# An antibody Fv against a nuclear transport factor 2 family protein

Our target is a nuclear transport factor 2 family protein from Alphaproteobacteria.

Target sequence: MLTRQDAMAFAQQWAANWKRLAIDTIVDHFAPEGEMRSPLATKLAGSSTIKGRDAIRTYWHAAYGGLSEPHLTLESAAWDGELQRLTVWWSAPLPGGPTRACEMMDFDADHQIVRSEAYYGAGS

Starting Fv: VH: QVQLVQSGAEVKKPGASVKVSCKAFGYTRTGRYMHWVRQAPGQGLEWVGWINTDSGDTNYAQKFQGRVTMTRDTSISTAYMELSRLRSDDTAVYYCARNNGLTMSFAIWGQGTMVTVSS VL: DIQMTQSPSSVSASVGDRVTIACRASESVDTDLNWYQQRPGKAPQLLIYAAKYLESGVPSRFSGSGSGTDFTLTINSLQPEDFATYYCQQTLYLPLTFGGGTKLEIK

Predicted starting complex, target first:
Amino acid sequence: MLTRQDAMAFAQQWAANWKRLAIDTIVDHFAPEGEMRSPLATKLAGSSTIKGRDAIRTYWHAAYGGLSEPHLTLESAAWDGELQRLTVWWSAPLPGGPTRACEMMDFDADHQIVRSEAYYGAGS
Amino acid sequence: QVQLVQSGAEVKKPGASVKVSCKAFGYTRTGRYMHWVRQAPGQGLEWVGWINTDSGDTNYAQKFQGRVTMTRDTSISTAYMELSRLRSDDTAVYYCARNNGLTMSFAIWGQGTMVTVSS
Amino acid sequence: DIQMTQSPSSVSASVGDRVTIACRASESVDTDLNWYQQRPGKAPQLLIYAAKYLESGVPSRFSGSGSGTDFTLTINSLQPEDFATYYCQQTLYLPLTFGGGTKLEIK
């Protein structure tokens, strides 16, 4: 079972890795059969759900591999120890305007992400 | 309690190779990477690389690229680091280390393996 | 590669003193910085991870602070077992890199 301290430290690491687009480092936290859901994935991947760590790696490289590093800011994080669920809120000045979003991550007993989901909110 | 136990000290001649083992005992939260770190006598710590013990994928520091090979045998919970074309400045204690959580922090260390390279 | 510079390289102090050790990264590593203690003849031991979080079992007299490029380890009220070498380590960029160490000696 992950502790709140471990989860909050991970939230900071997660944000730093996305800030520099360290896709392979982020993907390595997923379980092999882990899933990622995003409303943005439908267009490029043909589905809002990407199943499997290898597919997530391929998708993120295709979607983000040629972009400039975003100025991503971690706004807050919340941890539920019984659910083993971390939710991070972040913002970035992305193309198309300011983005505010959150990422929900569920962890298994091996401390791997089995499910991740992106929720995109209103701009500022 | 997770423990990492390494193979014994080695004495090698320049040009030879050495293979150090690191066996994991016990269980708890798992880290996915086994790291290798070396320390020359009287010197600081130097990261050699890692192996993902699940996938077998590796990443090596540039100065060791081409001379180091990291492998693992999941059936006996053992990781290996092989360093080839040894030279005298490879003399060091070689440690395996593992994180005990999500963050990249080396919470669990082996006892170290002294590798001495001399003619 | 990210250069990690520790200062001072050595410090002499007495039991009960407060000691601060500095670590500077050549580029921002955000909060992905660890601190280790190494006693002579022993493997390093993790003290602090993610700049400020104490590893389980580490006494509360140890604390870490900083982000970006400048980090400090503080030891309040030194104990005899604290005389050792201390290393910082950044973990944001590969290769992972350590500082050169700070040897804490008894005065």
């Amino acid at each position: 079972m992950l502790t709140r301290q471990d989860a909050m430290a991970f939230a900071q690491q997660w944000a730093a890795n996305w800030k520099r687009l360290a896709i392979d480092t982020i993907v390595d936290h997923f379980a092999p059969e882990g899933e990622m859901r995003s409303p943005l994935a439908t267009k490029l991947a043909g589905s809002s759900t990407i199943k499997g760590r290898d597919a997530i790696r391929t998708y993120w490289h295709a979607a983000y591999g040629g972009l400039s590093e975003p100025h991503l800011t971690l706004e807050s994080a919340a941890w539920d120890g019984e659910l083993q669920r971390l939710t991070v809120w972040w913002s970035a000045p992305l193309p198309g305007g300011p983005t505010r979003a959150c990422e929900m991550m569920d962890f298994d007993a091996d401390h791997q992400i089995v499910r991740s989901e992106a929720y995109y909110g209103a701009g500022s | 309690q997770v423990q990492l136990v390494q193979s014994g000290a080695e004495v090698k001649k320049p040009g030879a190779s050495v293979k150090v083992s690191c066996k994991a005992f016990g269980y708890t939260r798992t880290g996915r990477y086994m790291h290798w770190v070396r320390q020359a006598p009287g010197q600081g710590l130097e990261w050699v690389g890692w192996i993902n013990t699940d996938s077998g994928d590796t990443n090596y520091a540039q100065k060791f690229q081409g001379r180091v090979t990291m492998t693992r045998d999941t059936s006996i919970s053992t990781a290996y680091m092989e360093l080839s074309r040894l030279r005298s400045d490879d003399t060091a204690v070689y440690y395996c280390a593992r994180n005990n959580g999500l963050t990249m922090s080396f919470a669990i260390w082996g006892q170290g393996t002294m590798v001495t390279v001399s003619s | 590669d990210i250069q990690m510079t520790q200062s001072p390289s050595s410090v002499s102090a007495s039991v009960g003193d407060r000691v601060t050790i500095a670590c500077r990264a050549s580029e921002s590593v955000d909060t992905d910085l660890n601190w280790y203690q190494q006693r002579p003849g022993k493997a390093p031991q993790l003290l602090i991870y993610a700049a400020k979080y104490l590893e389980s079992g580490v006494p509360s007299r140890f604390s870490g602070s900083g982000s970006g490029t400048d980090f400090t380890l503080t030891i309040n009220s030194l104990q005899p077992e604290d005389f050792a070498t201390y290393y910082c380590q950044q973990t944001l960029y590969l290769p992972l890199t350590f500082g050169g160490g700070t040897k804490l000696e008894i005065k």

Every structure and binding effect we discuss comes from computed models of the complex, and none is measured.

## The heavy-chain loops and CDR-L2

We begin with H:R29L/H:D54E, probably a far worse binder by prediction than its parent, the best design so far. (H: and L: mark the antibody chains, each numbered sequentially, and target residues have no prefix.) In the parent, H:Arg29 of CDR-H1 rests against His111, and H:Asp54 of CDR-H2 forms a salt bridge with Arg53. Leucine gives up arginine's reach and charge, while glutamate pushes the acid one carbon farther out. The variant cannot be placed reliably on the target, and either substitution could be responsible.

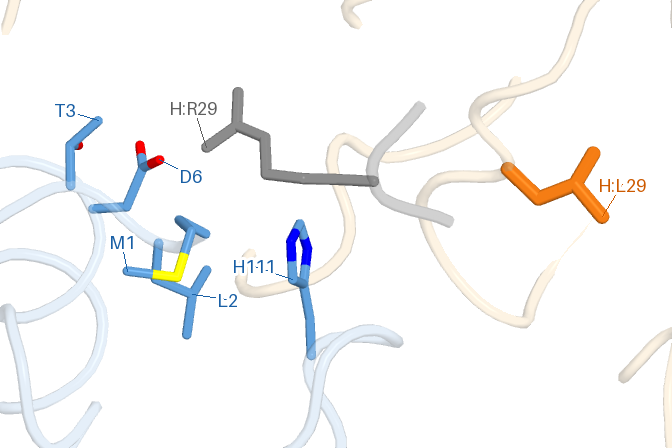
H:R29L is overlaid on the parent's pose near Leu2, Asp6 and His111, with the old side chain gray, the new one orange and target residues blue. In every panel, a dashed line is a polar contact in that particular model; the text goes by what most predictions agree on, which may be fewer bonds.

Round two tries H:L102I, and this binder is a stronger predicted hit than the parent. The position lies in CDR-H3, where leucine and isoleucine both touch Leu2, Phe10, Phe107 and His111. Nearby, the backbone of H:Met104 gains a hydrogen bond to Gln13. Moving the side chain's branch closer to the backbone may settle the loop better against this largely hydrophobic patch. We carry the isoleucine forward.

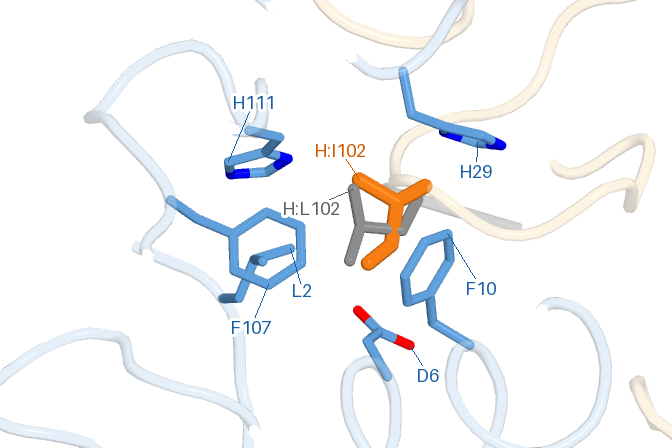
H:L102I is shown among Leu2, Phe10, Phe107 and His111.

Now introduce H:T103P/L:L54I, and what you get is a steep decline in predicted binding. The parent's H:Thr103 lies against Ala9 and Gln13, and L:Leu54 of CDR-L2 hydrogen-bonds to Gln5 through its backbone. The variant has no trustworthy binding position to inspect. Proline may distort CDR-H3, but we cannot separate its effect from the isoleucine's.

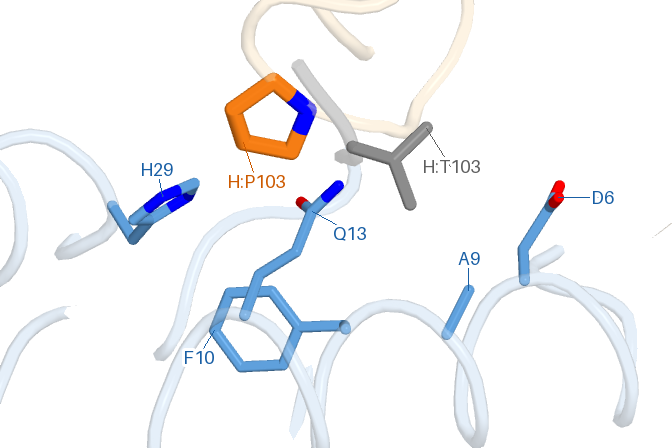
H:T103P is overlaid on the parent's pose beside Ala9, Phe10 and Gln13.

Against the parent, round four's H:T30P/L:Y53F wins on modelled affinity. In CDR-H1, H:Thr30 touches His111, whereas the proline meets Asp110 and Gln112. Around it, H:Arg29 gains packing and a hydrogen bond with His111, H:Ile102 reaches Asp6, and H:Arg32 lets go of Asp28. In CDR-L2, L:Phe53 covers Gln5 and Ala9 just as the tyrosine does, so the hydroxyl looks dispensable. A repositioned CDR-H1 could explain the gain, but the credit belongs to the pair, and both enter the parent.

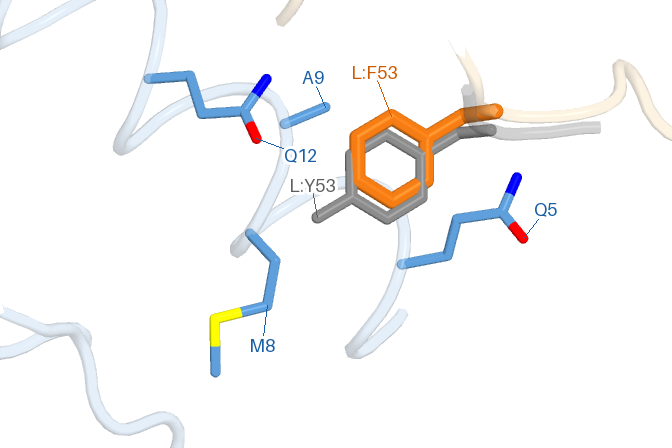
L:Y53F is shown with Gln5, Met8, Ala9 and Gln12.

## Along the helix from Gln5 to Arg20

As a variant of this new parent, H:T103D/L:Y49K is predicted to be a much weaker binder. H:Thr103 sits against Ala9, Phe10 and Gln13, while the framework residue L:Tyr49 hydrogen-bonds to Gln5 and Asp6 and leans on Ala9. The variant yields no dependable complex. Both substitutions put charge beside nonpolar surface, where shedding water is plausibly expensive.

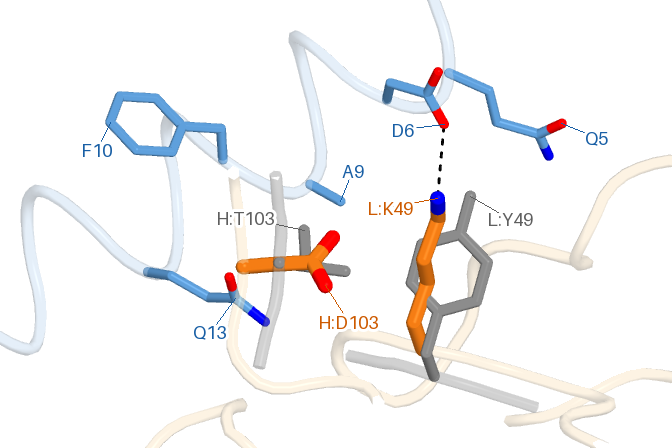
H:T103D/L:Y49K is shown with Gln5, Asp6, Ala9, Phe10 and Gln13.

With L:Y49K/L:Y93R, in round six, the binder is expected to bind far less tightly. Again its placement is uncertain. You might expect lysine to suit Asp6, but it is a poor mimic of a flat ring with a precisely held hydroxyl. Meanwhile, L:Tyr93 of CDR-L3 lies against Arg20, so an arginine there risks charge repulsion. Either problem could contribute.

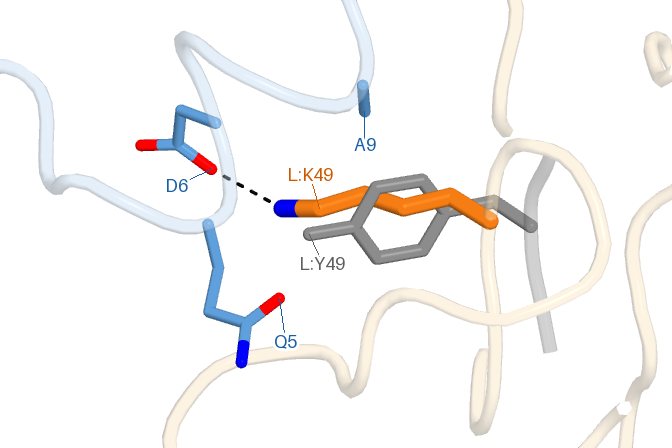
L:Y49K is shown beside Gln5, Asp6 and Ala9.

Round seven is H:G101P, probably a far worse binder according to the prediction. This CDR-H3 glycine makes no lasting contact with the target. Proline reaches His111, but H:Thr103 leaves Ala9 and Phe10, and the backbone hydrogen bond from H:Met104 to Gln13 disappears. The likely lesson is that glycine permits a loop shape that proline cannot adopt, so a residue can matter through how it positions its neighbours.

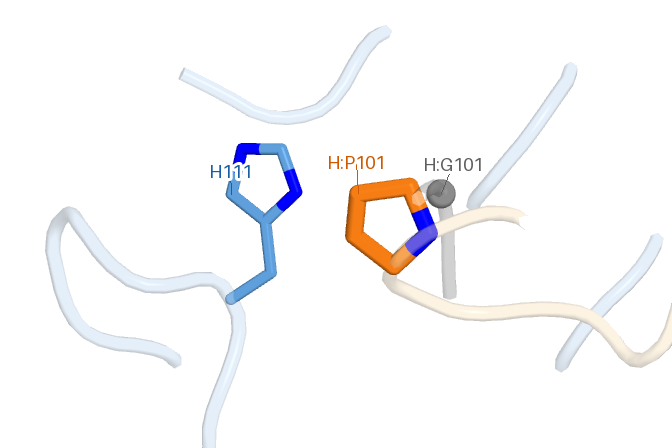
H:G101P is shown next to His111.

Next, the binder with H:G31L/L:Y49L is a weaker predicted hit than the parent. H:Gly31 of CDR-H1 only grazes Asp28 and Gln112, and leucine there finds no consistent partner. L:Leu49 keeps the contact with Ala9 but loses the hydrogen bonds to Gln5 and Asp6. CDR-H3 forms hydrogen bonds of its own to Asp6, perhaps in partial compensation, while H:Tyr27 loses its bond to Asp110. The cost could arise on either chain.

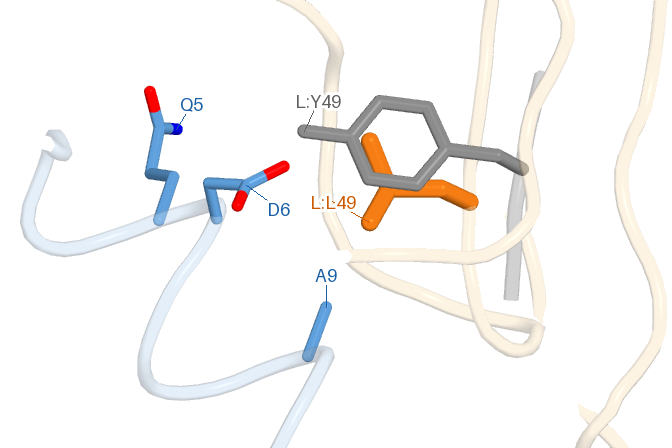
L:Y49L is shown with Gln5, Asp6 and Ala9.

Introduce H:M104S in round nine, and you get essentially no shift in computed binding. Serine keeps methionine's backbone hydrogen bond to Gln13 and adds one through its hydroxyl. However, H:Thr103 loses its packing against Ala9, Phe10 and Gln13. The gain and the loss may simply cancel, and the parent stays as it is.

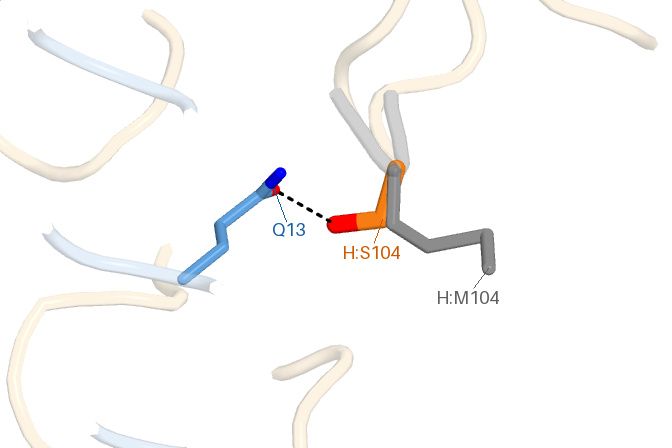
H:M104S is shown beside Gln13.

Against that parent, the L:Y49F/L:L54G variant loses heavily on predicted affinity. Phenylalanine still covers Ala9, but without the hydroxyl it cannot bond to Gln5 or Asp6. L:Gly54 preserves the backbone bond to Gln5, though it may loosen CDR-L2. Some heavy-chain packing against Asp6, Phe10 and Asp28 also goes. Notice that lysine, leucine and phenylalanine in place of L:Tyr49 all accompany losses. That points to the tyrosine, although it never changes alone.

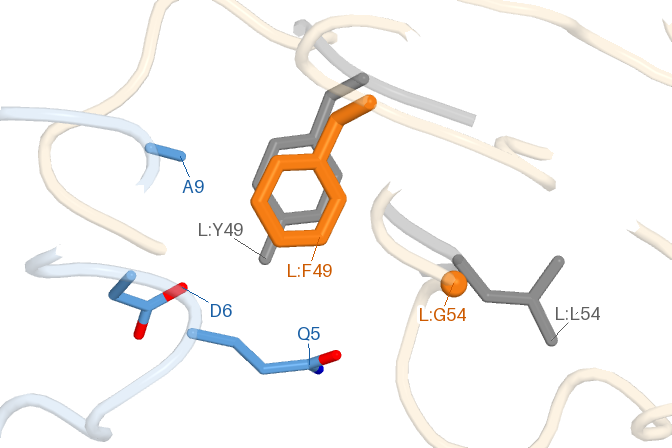
L:Y49F/L:L54G is shown with Gln5, Asp6 and Ala9.

In round eleven, H:M104S/L:D32V is modelled as a stronger binder than its parent. Serine again bonds to Gln13 through both backbone and side chain. In CDR-L1, L:Asp32 presses against Gln13, whereas valine only brushes Gln13 and Ala16. H:Tyr27 gains packing with Asp110, while H:Pro30 leaves Gln112 and H:Thr103 leaves Ala9 and Phe10.

Here we have a useful comparison. Serine alone is neutral in the same parent, so the valine makes the difference, at least alongside serine. Perhaps it helps to remove a charge that has no salt bridge to the target. Both substitutions go forward.

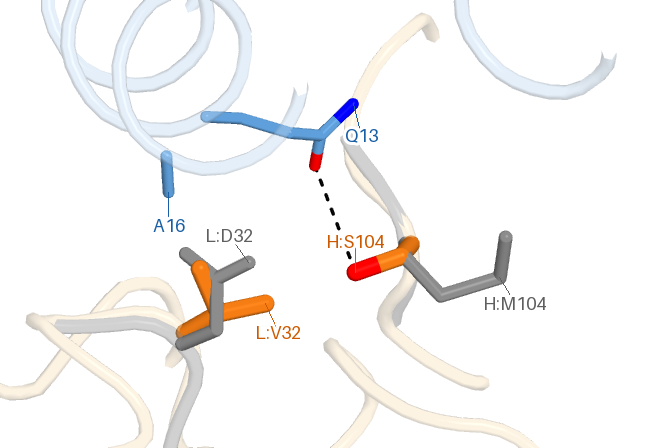
H:M104S/L:D32V is shown with Gln13 and Ala16.

## Around Phe10 and Ala9

With H:I102F/L:L92Q, the binder is expected to bind much less tightly. The parent's H:Ile102 now touches Leu2, Asp6, Phe10 and His111, and its backbone bonds to Gln13. Phenylalanine loses both Phe10 and that bond, suggesting that the ring fits poorly. In CDR-L3, glutamine retains L:Leu92's contacts with Arg20 but trades packing against Ala16 for a hydrogen bond to its backbone. H:Arg32 also loses its bond to the Asp110 backbone. We cannot divide the penalty between the two substitutions.

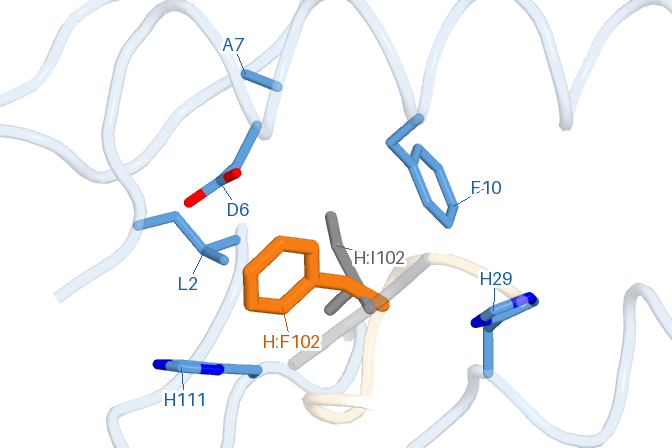
H:I102F is shown among Leu2, Asp6, Phe10 and His111.

Round thirteen brings L:A50L/L:F53H, which the prediction marks as probably a far worse binder. Both positions are in CDR-L2. Leucine still touches Ala9, but adds bulk where alanine already reaches. Histidine gives up phenylalanine's packing against Gln5 and Ala9 and hydrogen-bonds to Gln12, which L:Thr31 releases. CDR-H1 also loses contacts with Asp110. Crowding, reduced nonpolar coverage or both may be shifting the Fv.

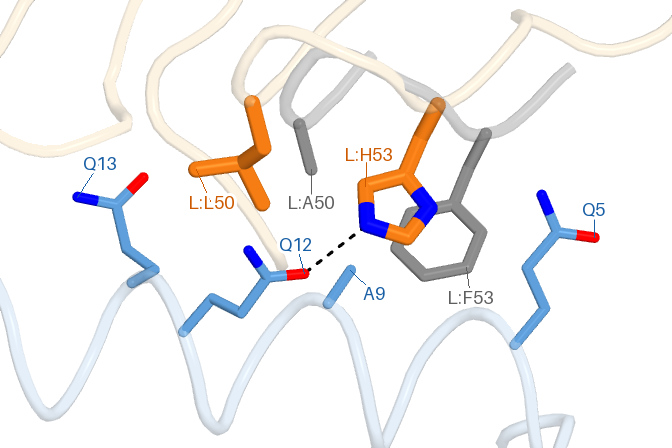
L:A50L/L:F53H is shown with Gln5, Ala9, Gln12 and Gln13.

The binder with H:I102Y alone is a much weaker predicted hit than the parent. Tyrosine keeps isoleucine's packing partners and adds a hydrogen bond to Asp6, while the H:Gly101 backbone gains one to His29. Those additions hardly explain a decline. But as with phenylalanine, the backbone bond to Gln13 is missing, so we can infer that a large ring displaces the loop at a cost the new bonds do not repay.

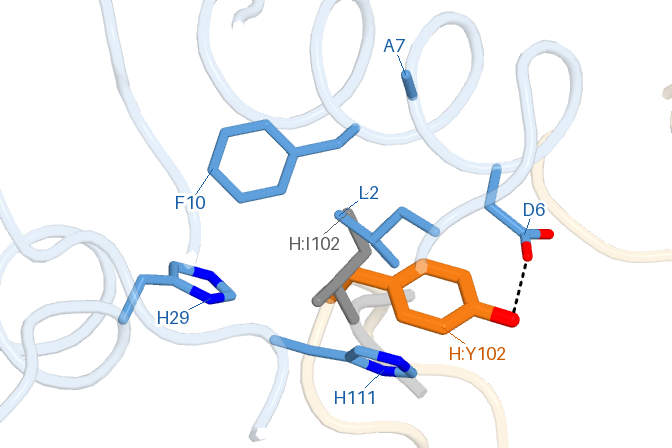
H:I102Y is shown among Leu2, Asp6, Phe10, His29 and His111.

## CDR-H1 and the light-chain loops

Introduce H:Y33H in round fifteen, and predicted binding stays about where it is. H:Tyr33 lies against Asp28 and hydrogen-bonds to it, while histidine has no persistent target contact. Apparently this interaction contributes little overall, perhaps because water serves Asp28 equally well. The parent keeps its tyrosine.

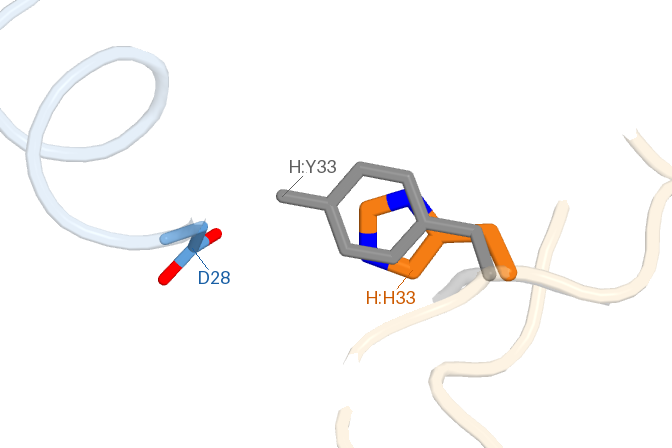
H:Y33H is shown with Asp28.

Against the parent, H:R29L/L:T31P loses badly on modelled affinity. H:Arg29 hydrogen-bonds to His111 and the backbone of Ala109, and leucine retains only its packing against Asp110 and His111. In CDR-L1, proline reduces L:Thr31's hydrogen bond with Gln12 to simple contact. H:Arg32 shifts from the backbone of Asp110 to that of His111, and H:Tyr27 and L:Asp30 lose packing. Both rounds containing H:R29L fare poorly, which suggests that arginine's polar tip matters, though neither isolates it.

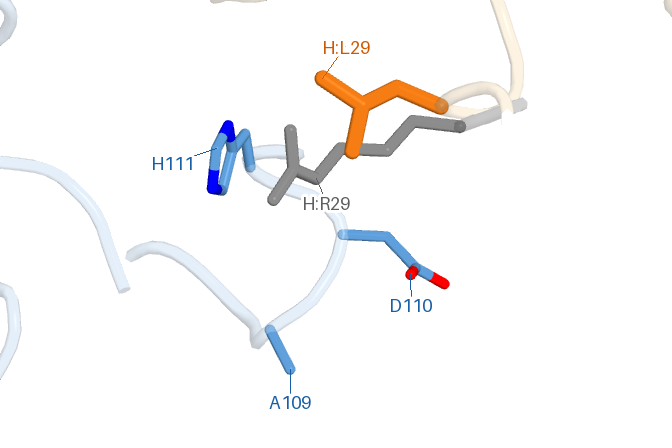
H:R29L is shown beside Ala109, Asp110 and His111.

As a variant of the parent, L:L54H is predicted to be about an equally effective binder. Histidine makes the same backbone hydrogen bond to Gln5 as leucine, which probably explains the tolerance. We should be cautious about extending that to any side chain, since isoleucine and glycine here appear in losing pairs. The leucine stays.

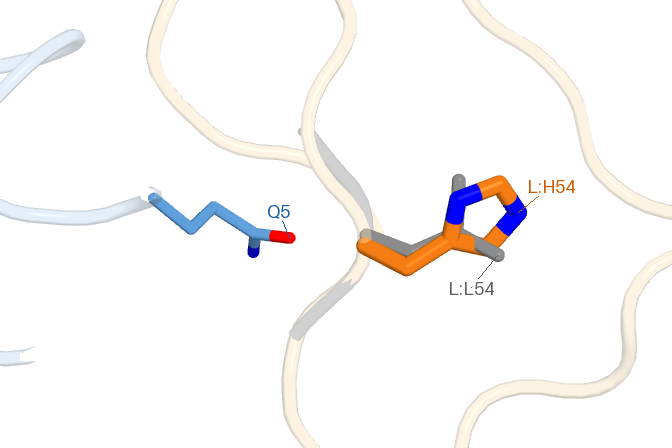
L:L54H is shown next to Gln5.

## The interface as a whole

The best design is the one from round eleven, carrying H:T30P/H:L102I/H:M104S/L:D32V/L:Y53F. It is predicted to bind far better than the start, with a confidently modelled interface.

Its sequence: VH: QVQLVQSGAEVKKPGASVKVSCKAFGYTRPGRYMHWVRQAPGQGLEWVGWINTDSGDTNYAQKFQGRVTMTRDTSISTAYMELSRLRSDDTAVYYCARNNGITSSFAIWGQGTMVTVSS VL: DIQMTQSPSSVSASVGDRVTIACRASESVDTVLNWYQQRPGKAPQLLIYAAKFLESGVPSRFSGSGSGTDFTLTINSLQPEDFATYYCQQTLYLPLTFGGGTKLEIK

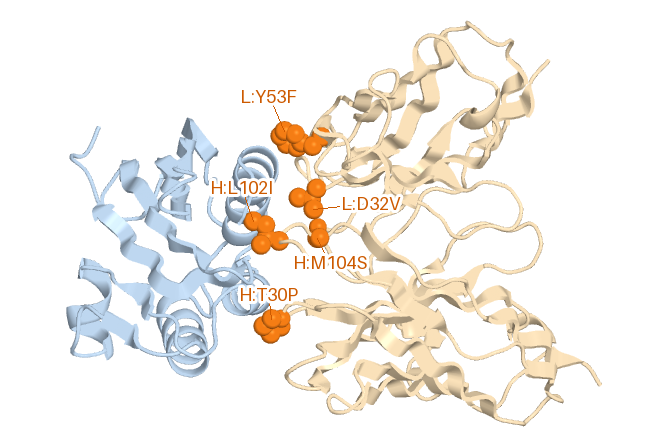
The whole complex has the target in pale blue, the binder in pale orange and the side chains that differ from the start as orange spheres.

So what does this target want? In CDR-H3, the predictions favor isoleucine at H:102 against Leu2, Phe10 and His111, ahead of leucine and well ahead of tyrosine. They favor glycine over proline at H:101, and a loop whose backbone can bond to Gln13. Beside Gln13, they prefer a small nonpolar valine to aspartate at L:32, in the company of H:Ser104.

Paired substitutions give more tentative advice. Along the helix, the predictions favor L:Tyr49 with its hydroxyl at Gln5 and Asp6, small L:Ala50 and aromatic L:Phe53 over Ala9, polar L:Thr31 at Gln12, and L:Leu92 and L:Tyr93 against Arg20. Around Asp110 and His111, they favor H:Arg29 followed by H:Pro30. Both H:33 and L:54 tolerate histidine.

On this evidence, avoid rings at H:102, proline at H:101 or H:103, and new charges beside Ala9, and weigh each added hydrogen bond against what the neighbouring residues give up.